Engineer: The target is a DUF739 family protein from Gemmiger: MKGSYRELHSAIIRAGFTCSNLASAIGISPQALSHKMNGYSLFTTKEIARIGKVLNIPKNDYYTIFIEPLT

The starting antibody Fv, with heavy (HC) and light (LC) chains each numbered sequentially, is: VH: EVQLVESGPSLVKPSQTLSLTCSVTGDSITSDAWNWIRKFPGNKLEFMGYIFSGYYTYYKPSLKSRISITRDTSKNQYFLQLNSVTAEDTATYYCAREEWDDESGVWIIKYWGQGTSVTVSS VL: DIQMTQTTSSLSASLGDGITISCRASQDIGKFLNWYQQKPDGTVKLLIYYASRLQSGVPSRFSGSGSGTDYSLTISNLEQEDIATYFCQQGEYNPTTFGGGTKLEIK

This is the structural model for those sequences.
């Protein structure tokens, strides 16, 4: 299932963000974030790092949130 | 080479606002996380908060009601305001750059300023 | 908040000796543990990150180890320039927290 970032979406909601204000906080457009979360483009490592910082994602959760959707 | 320099008053009266500036050279404050950390008498370090790339702030919860971290990208500076200070806020204040490390996959507080000493006293 | 404990606040050792500084976290921090050196003049330098990785430019006589809740910094072949206070720091959970520091003196 391409672009199935369910765990990322869950993390966004738990942190009290919307996709729009997450995009703003990490310095990309809402459209760019939407494309990446729907699987039309890939997150860069720098984007993953910035999302993890803003959402306070522990290192142990990175694989589940960002890598599992690619497999 | 990234350099950070803290500046501001060395003496602040109780109940006033402590205002400090971190001046950054060698990289832009619009990338990475930019921290304020203080060291109390007795050598205890306390993380206070950071501003991430000029968009998002995170504050230590115990300070959240009194702290503000802002920036001026045109001057490549970021700022600390700490309201309603008491003698317990007497400390050396550091600004510090936190950056991503690809190998370990974590954010690391790596470069520190020299520190500026602030006394809160009548 | 995660409590970081350095039970030894002060150490005295001779040039050429080895020493070990311990740091304990109040819960598992997944090796997200860093070590900092603060020189007497107040300057702060990262030594070790992610428990055991040596920061660029730091002498190899510094090493770190540990996992879970228990971590150590080892300094072998002590030199005069190693006079400093050493702090551990956990970064797994916000807010990041520091140990109380261990002051090293060379006799």
């Amino acid at each position: 299932m391409k672009g199935s970032y369910r765990e990322l979406h869950s993390a966004i909601i738990r942190a009290g963000f919307t996709c729009s204000n997450l995009a703003s906080a990490i310095g990309i457009s809402p459209q760019a974030l939407s494309h990446k979360m729907n699987g039309y483009s890939l997150f860069t490592t720098k984007e993953i790092a910035r999302i993890g910082k803003v959402l306070n994602i522990p290192k142990n959760d990175y694989y589940t949130i960002f890598i599992e959707p690619l497999t | 080479e990234v350099q950070l320099v803290e500046s501001g008053p060395s003496l602040v009266k109780p109940s006033q606002t402590l205002s400090l500036t971190c001046s950054v050279t060698g990289d832009s404050i619009t990338s990475d996380a930019w921290n304020w950390i203080r060291k109390f008498p007795g050598n205890k370090l306390e993380f206070m908060g950071y501003i991430f790339s000029g968009y998002y702030t995170y504050y230590k919860p115990s300070l959240k009601s009194r702290i503000s971290i802002t920036r001026d990208t045109s001057k490549n500076q970021y700022f600390l305001q700490l309201n309603s200070v008491t003698a317990e806020d007497t400390a050396t204040y550091y600004c510090a750059r936190e950056e991503w490390d690809d190998e370990s996959g974590v954010w690391i507080i790596k470069y520190w300023g020299q520190g500026t000493s602030v006394t809160v006293s009548s | 908040d995660i409590q970081m404990t350095q039970t030894t606040s002060s150490l005295s050792a001779s040039l050429g000796d080895g020493i070990t500084i311990s740091c304990r976290a109040s819960q598992d921090i997944g090796k997200f543990l860093n070590w900092y050196q603060q020189k007497p003049d107040g300057t702060v330098k990262l030594l070790i990150y992610y428990a055991s990785r040596l920061q660029s430019g730091v002498p190899s006589r510094f090493s770190g180890s540990g996992s879970g809740t228990d971590y150590s910094l080892t300094i072998s072949n002590l030199e005069q320039e190693d006079i400093a206070t050493y702090f551990c720091q956990q970064g797994e959970y916000n807010p990041t927290t520091f140990g109380g520091g261990t002051k090293l003196e060379i006799k």

Analyst: All complexes here are modelled, and the binding outcomes are predictions, not measurements.

Engineer: HC Ser53 hydrogen-bonds to target Arg50, while LC Tyr93 makes no lasting contact. With HC Ser53 to Phe and LC Tyr93 to Leu, is binding tightened or loosened?

Analyst: Greatly loosened, by the look of the prediction. No reliable bound arrangement emerges, so contacts can't explain why. The start remains the incumbent, our running best.

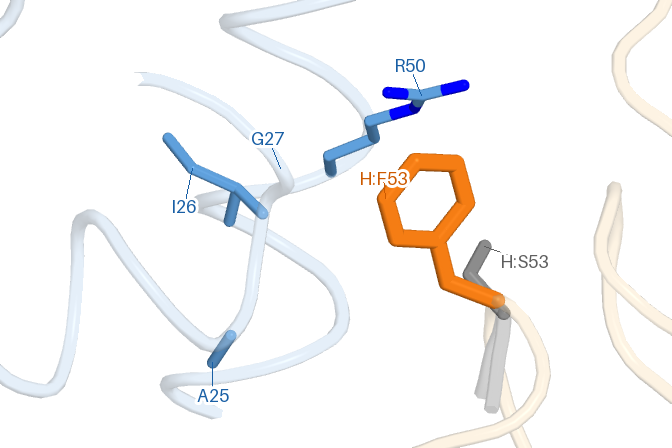
HC Ser53 to Phe near target Ile26 and Arg50, with the old side chain gray, the new orange and target residues blue. Throughout, dashed lines are the polar contacts of just the one model drawn; the discussion ignores those that don't recur across predictions.

Engineer: Is binding lost if HC Ser53 to Phe comes instead with HC Gly54 to Ser, where glycine holds nothing?

Analyst: No, predicted binding is gained, making this the incumbent. Phenylalanine trades the hydrogen bond for packing against target Ile26, Gly27 and Arg50. Serine hydrogen-bonds to target Ala25's backbone, and HC Tyr56 replaces HC Tyr55 against that alanine. Either substitution could be helping.

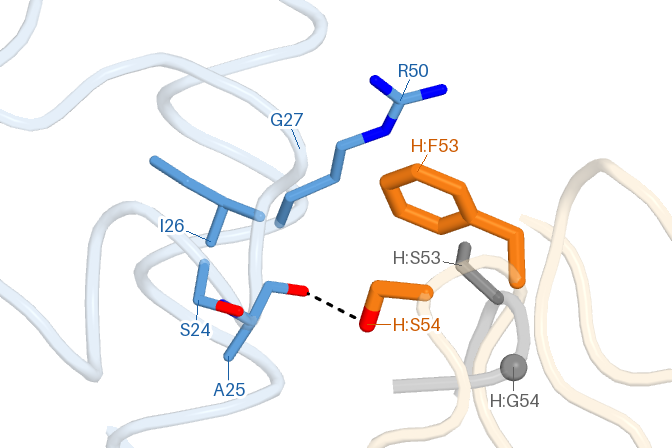
HC Ser53 to Phe and Gly54 to Ser beside target Ala25, Ile26, Gly27 and Arg50.

Engineer: HC Tyr50 lies against target Lys53 and bonds to its backbone; HC Tyr56 covers target Phe17, Ala25 and Val54. Would HC Tyr50 to Asp and Tyr56 to Ile hurt binding?

Analyst: Yes, they're predicted to hurt badly, leaving no convincing complex. Removing both rings probably costs important packing.

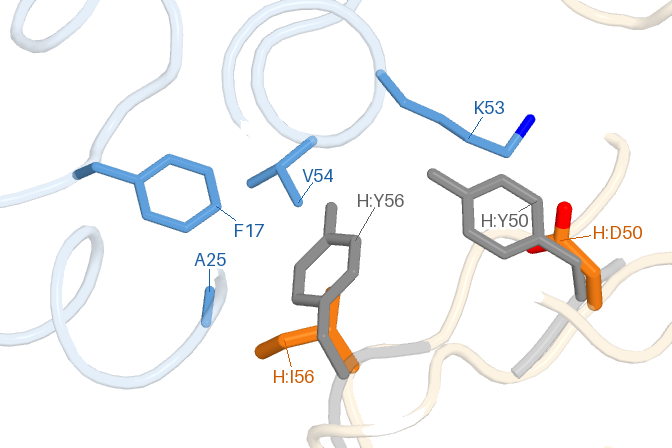
HC Tyr50 to Asp and Tyr56 to Ile near target Phe17, Lys53 and Val54.

Engineer: HC Phe52 touches target Arg50, Lys53 and Val54, and LC Asn94 hydrogen-bonds to target Asn56. Do HC Phe52 to Tyr, LC Tyr93 to Asp and LC Asn94 to Arg tighten or loosen binding?

Analyst: They loosen it sharply in the model. The binder's placement is uncertain, and no single substitution can be blamed.

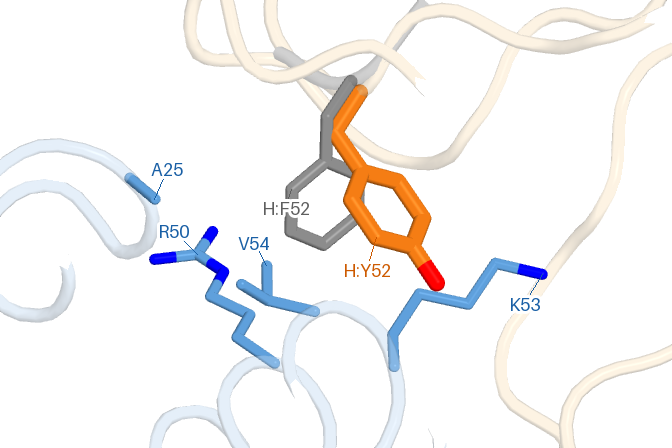
HC Phe52 to Tyr, overlaid on the earlier pose, with target Arg50, Lys53 and Val54.

Engineer: HC Ser54 bonds to target Ala25, HC Ser104's backbone bonds to target Lys59, and LC Gly30 has no steady partner. Is binding lost with HC Ser54 to Asn, HC Ser104 to Arg and LC Gly30 to Arg?

Analyst: Yes, predicted binding declines steeply, with no dependable structure. Added positive charge near target Lys59 is one possible cause.

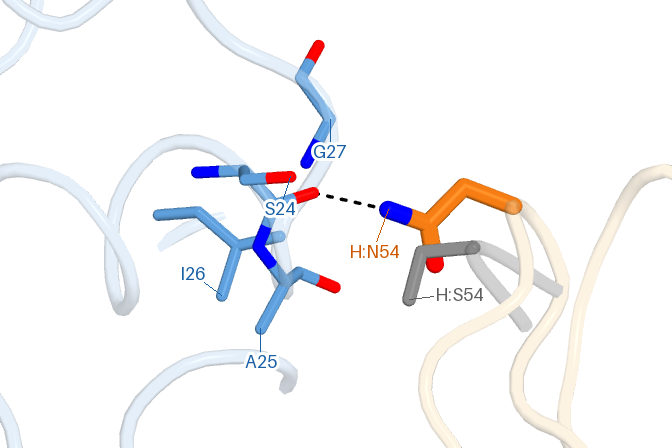
HC Ser54 to Asn beside target Ser24, Ala25 and Ile26.

Engineer: Back at the two packing tyrosines, would HC Tyr50 to Gln and Tyr56 to Asn, plus LC Gly30 to Arg, hurt how the binder sticks?

Analyst: Yes, it's predicted to suffer severely, and the docking is unresolved. Polar amides may be poor replacements for broad aromatic surfaces, though the arginine could contribute.

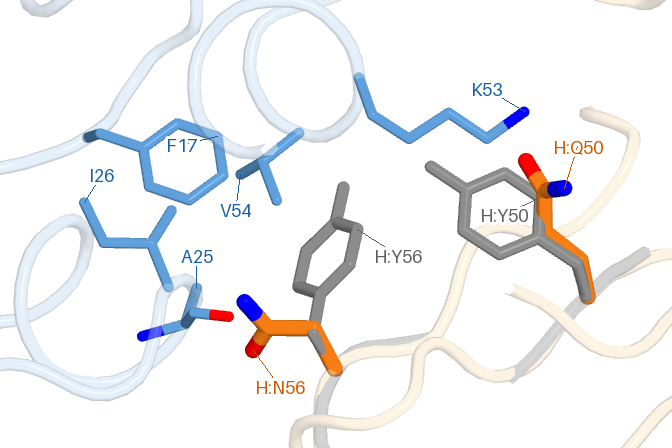
HC Tyr50 to Gln and Tyr56 to Asn, overlaid on the earlier pose, with target Phe17, Lys53 and Val54.

Engineer: HC Tyr50 to Ala and Ser54 to Gly remove side chains bonding to target Lys53 and Ala25. Is binding tightened or loosened?

Analyst: Loosened, going by the model. Neither replacement keeps a stable contact. HC Phe53 shifts from target Ile26 and Gly27 toward target Lys53, and HC Phe52 leaves target Arg50, suggesting that the loop is less well seated.

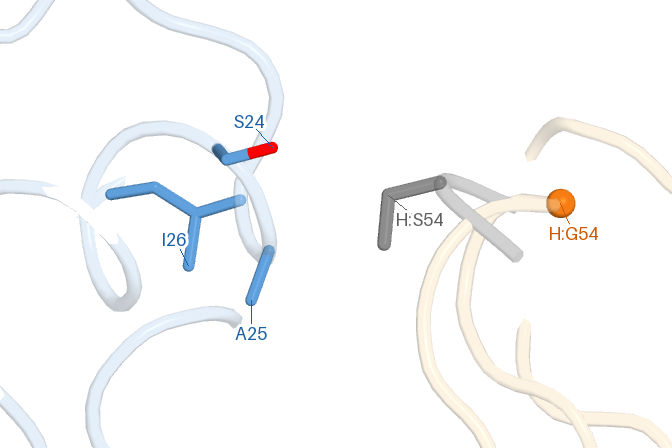
HC Ser54 to Gly beside target Ser24, Ala25 and Ile26.

Engineer: HC Asp102 grazes target Thr45, and LC Tyr93 is still unengaged. Is binding lost with HC Asp102 to Glu and LC Tyr93 to Leu?

Analyst: No, a gain is predicted, and both join the incumbent. Glutamate still only grazes, while leucine meets target Pro58, plausibly a useful hydrophobic contact. At target Lys59, LC Phe32 takes over from HC Ser104, HC Val106 and LC Tyr50. Why this leucine fares so badly in the first step is unexplained.

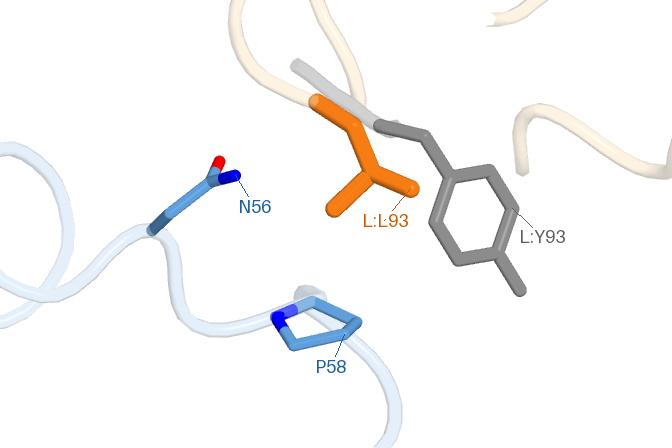
LC Tyr93 to Leu beside target Asn56 and Pro58.

Engineer: Would HC Tyr50 to Asn and LC Leu93 to Asp hurt, given that the old residues rest on target Lys53 and Pro58?

Analyst: Yes, they're expected to hurt greatly. No trustworthy complex forms, perhaps because both sites lose nonpolar surface.

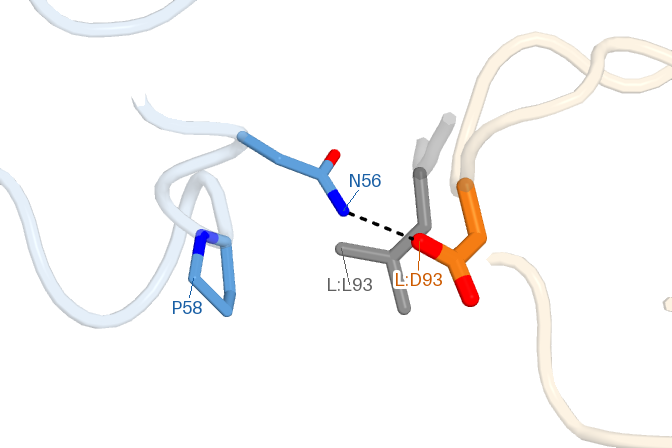
LC Leu93 to Asp beside target Asn56 and Pro58.

Engineer: HC Ala33 brushes target Lys53, LC Gly30 is free, and LC Phe32 leans on target Lys59. With HC Ala33 to Ser, LC Gly30 to Ser and LC Phe32 to Asp, is binding tightened or loosened?

Analyst: Tightened, the prediction suggests, and this becomes the incumbent. HC Ser33 stays marginal, but target Lys59 now touches LC Ser30 and forms salt bridges with LC Asp32 and Glu92. LC Leu93 also reaches target Asn56. Charge pairing likely helps, though no substitution is isolated.

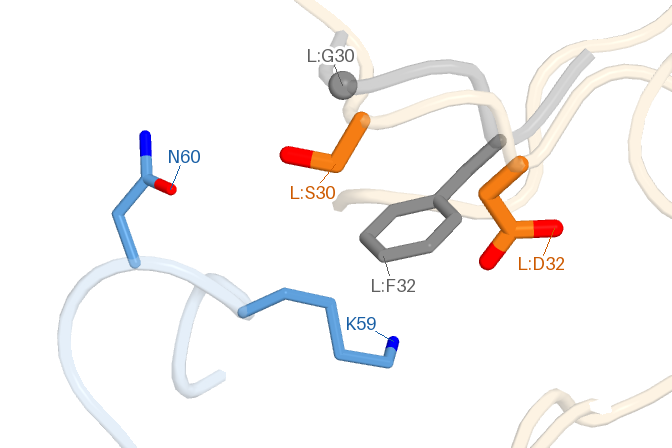
LC Phe32 to Asp and Gly30 to Ser near target Lys59 and Asn60.

Engineer: HC Trp100 contacts target Lys46 and Ala49, HC Lys110 has no regular contact, and LC Glu92 holds target Pro58 and Lys59. Is binding lost with HC Trp100 to Leu, HC Lys110 to Asp and LC Glu92 to Tyr?

Analyst: No, it's preserved in the model, and the incumbent stays. Leucine keeps tryptophan's partners, and aspartate engages nothing. Both salt bridges to target Lys59 disappear, but LC Tyr92 and Ser30 hydrogen-bond to target Asn60, possibly compensating.

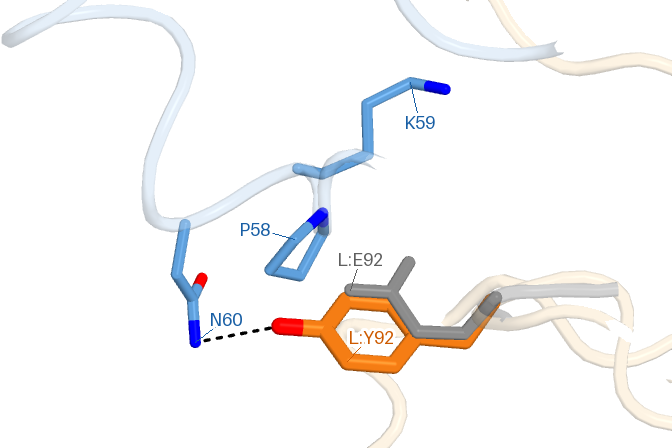
LC Glu92 to Tyr with target Pro58, Lys59 and Asn60.

Engineer: Would just HC Lys110 to Asp and LC Glu92 to Tyr hurt?

Analyst: No, likely no real effect on predicted binding, so neither is kept. Salt bridges again give way to hydrogen bonds with target Asn60. Comparing these two steps suggests that leucine serves about as well as tryptophan at HC 100.

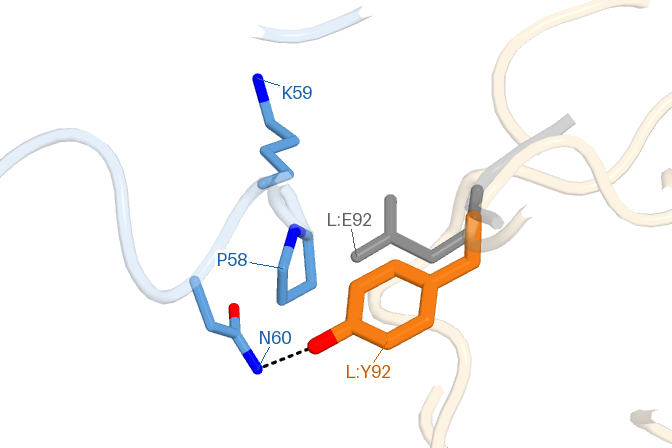
LC Glu92 to Tyr beside target Pro58, Lys59 and Asn60.

Engineer: HC Tyr50 now simply rests on target Lys53, and LC Asp28 skims target Asn60. With HC Tyr50 to Phe and LC Asp28 to Phe, is binding tightened or loosened?

Analyst: Seemingly neither, as modelled; the incumbent stands. HC Phe50 keeps the lysine contact, and LC Phe28 settles against target Asn60. At HC 50, the ring apparently matters more than the hydroxyl.

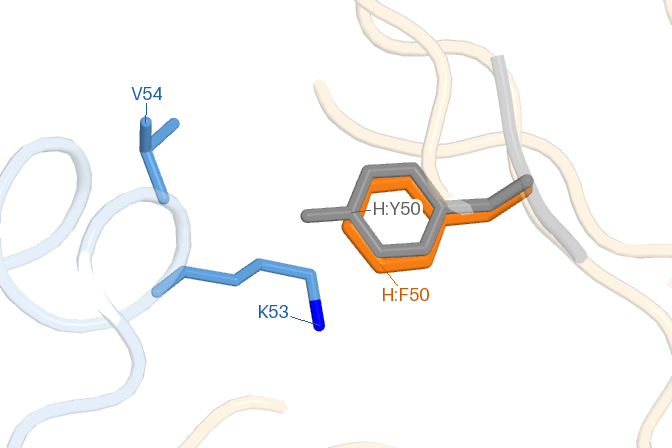
HC Tyr50 to Phe beside target Lys53 and Val54.

Engineer: HC Ser33 hardly reaches target Lys53, while LC Asn94 bonds to that lysine's backbone and to target Asn56. Is binding lost with HC Ser33 to Glu and LC Asn94 to Tyr?

Analyst: No, computed binding is preserved, without displacing the incumbent. Glutamate forms a salt bridge with target Lys53, and tyrosine hydrogen-bonds to it while retaining target Asn56. HC Glu98 already pairs with that lysine, so another acid may add little.

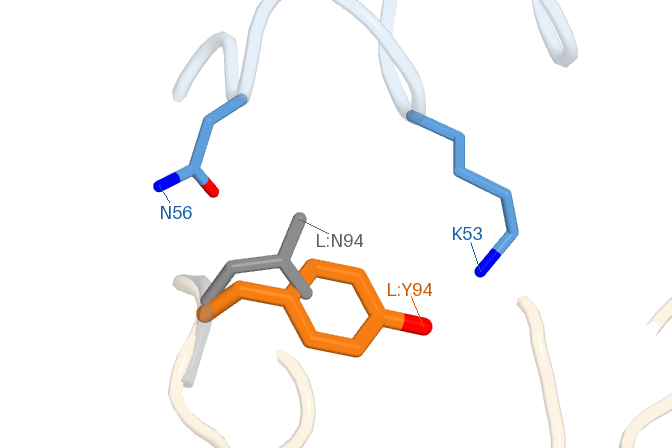
LC Asn94 to Tyr beside target Lys53 and Asn56.

Engineer: The HC tyrosines still cover target Lys53 and the Phe17 patch, and LC Leu93 touches target Asn56 and Pro58. Would HC Tyr50 to Leu, HC Tyr56 to Leu and LC Leu93 to Tyr hurt?

Analyst: Yes, a large loss is predicted. HC Leu56 keeps the patch, but HC Leu50 scarcely reaches target Lys53, LC Asn94 loses its bond there, and LC Tyr93 retains only target Pro58. Poorer enclosure of the lysine may contribute.

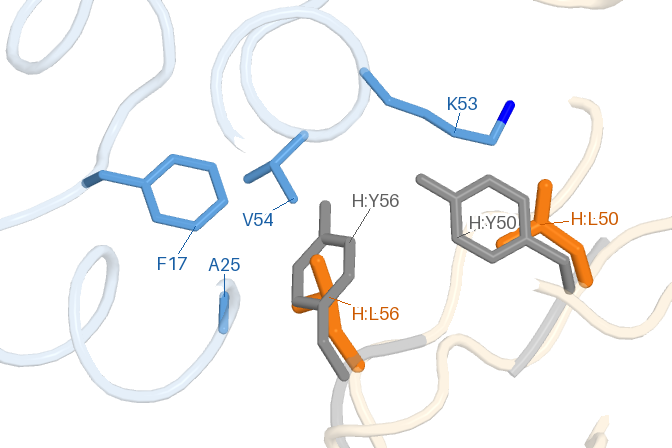
HC Tyr50 to Leu and Tyr56 to Leu near target Phe17, Ala25, Lys53 and Val54.

Engineer: Which design comes out best?

Analyst: The incumbent, carrying HC Ser33, Phe53, Ser54 and Glu102 with LC Ser30, Asp32 and Leu93. Its interface is confidently modelled, and it is predicted to bind far better than the start: VH: EVQLVESGPSLVKPSQTLSLTCSVTGDSITSDSWNWIRKFPGNKLEFMGYIFFSYYTYYKPSLKSRISITRDTSKNQYFLQLNSVTAEDTATYYCAREEWDEESGVWIIKYWGQGTSVTVSS VL: DIQMTQTTSSLSASLGDGITISCRASQDISKDLNWYQQKPDGTVKLLIYYASRLQSGVPSRFSGSGSGTDYSLTISNLEQEDIATYFCQQGELNPTTFGGGTKLEIK

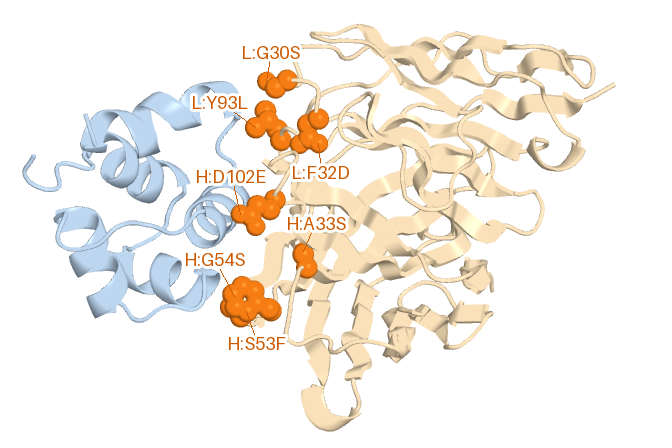
The final complex, with the target pale blue, the binder pale orange and changed side chains as orange spheres.

Engineer: What does this target want from a binder?

Analyst: The predictions favor aromatic packing around target Arg50, Lys53 and Val54, supplied by HC Tyr50, Phe52, Phe53, Tyr56 and Trp107, with HC Glu98 balancing the lysine's charge. They also favor a design with a small hydrogen-bonding residue at HC 54, leucine at LC 93 against target Pro58, and acids at LC 32 and 92 around target Lys59. LC Asn94 holds target Asn56.

Phenylalanine at HC 50, leucine at HC 100 and tyrosine at LC 92 or 94 appear tolerated. The predictions argue most consistently against losing the ring at HC 50, and also against arginine at LC 30 or aspartate at LC 93, though each of these appears only alongside other substitutions.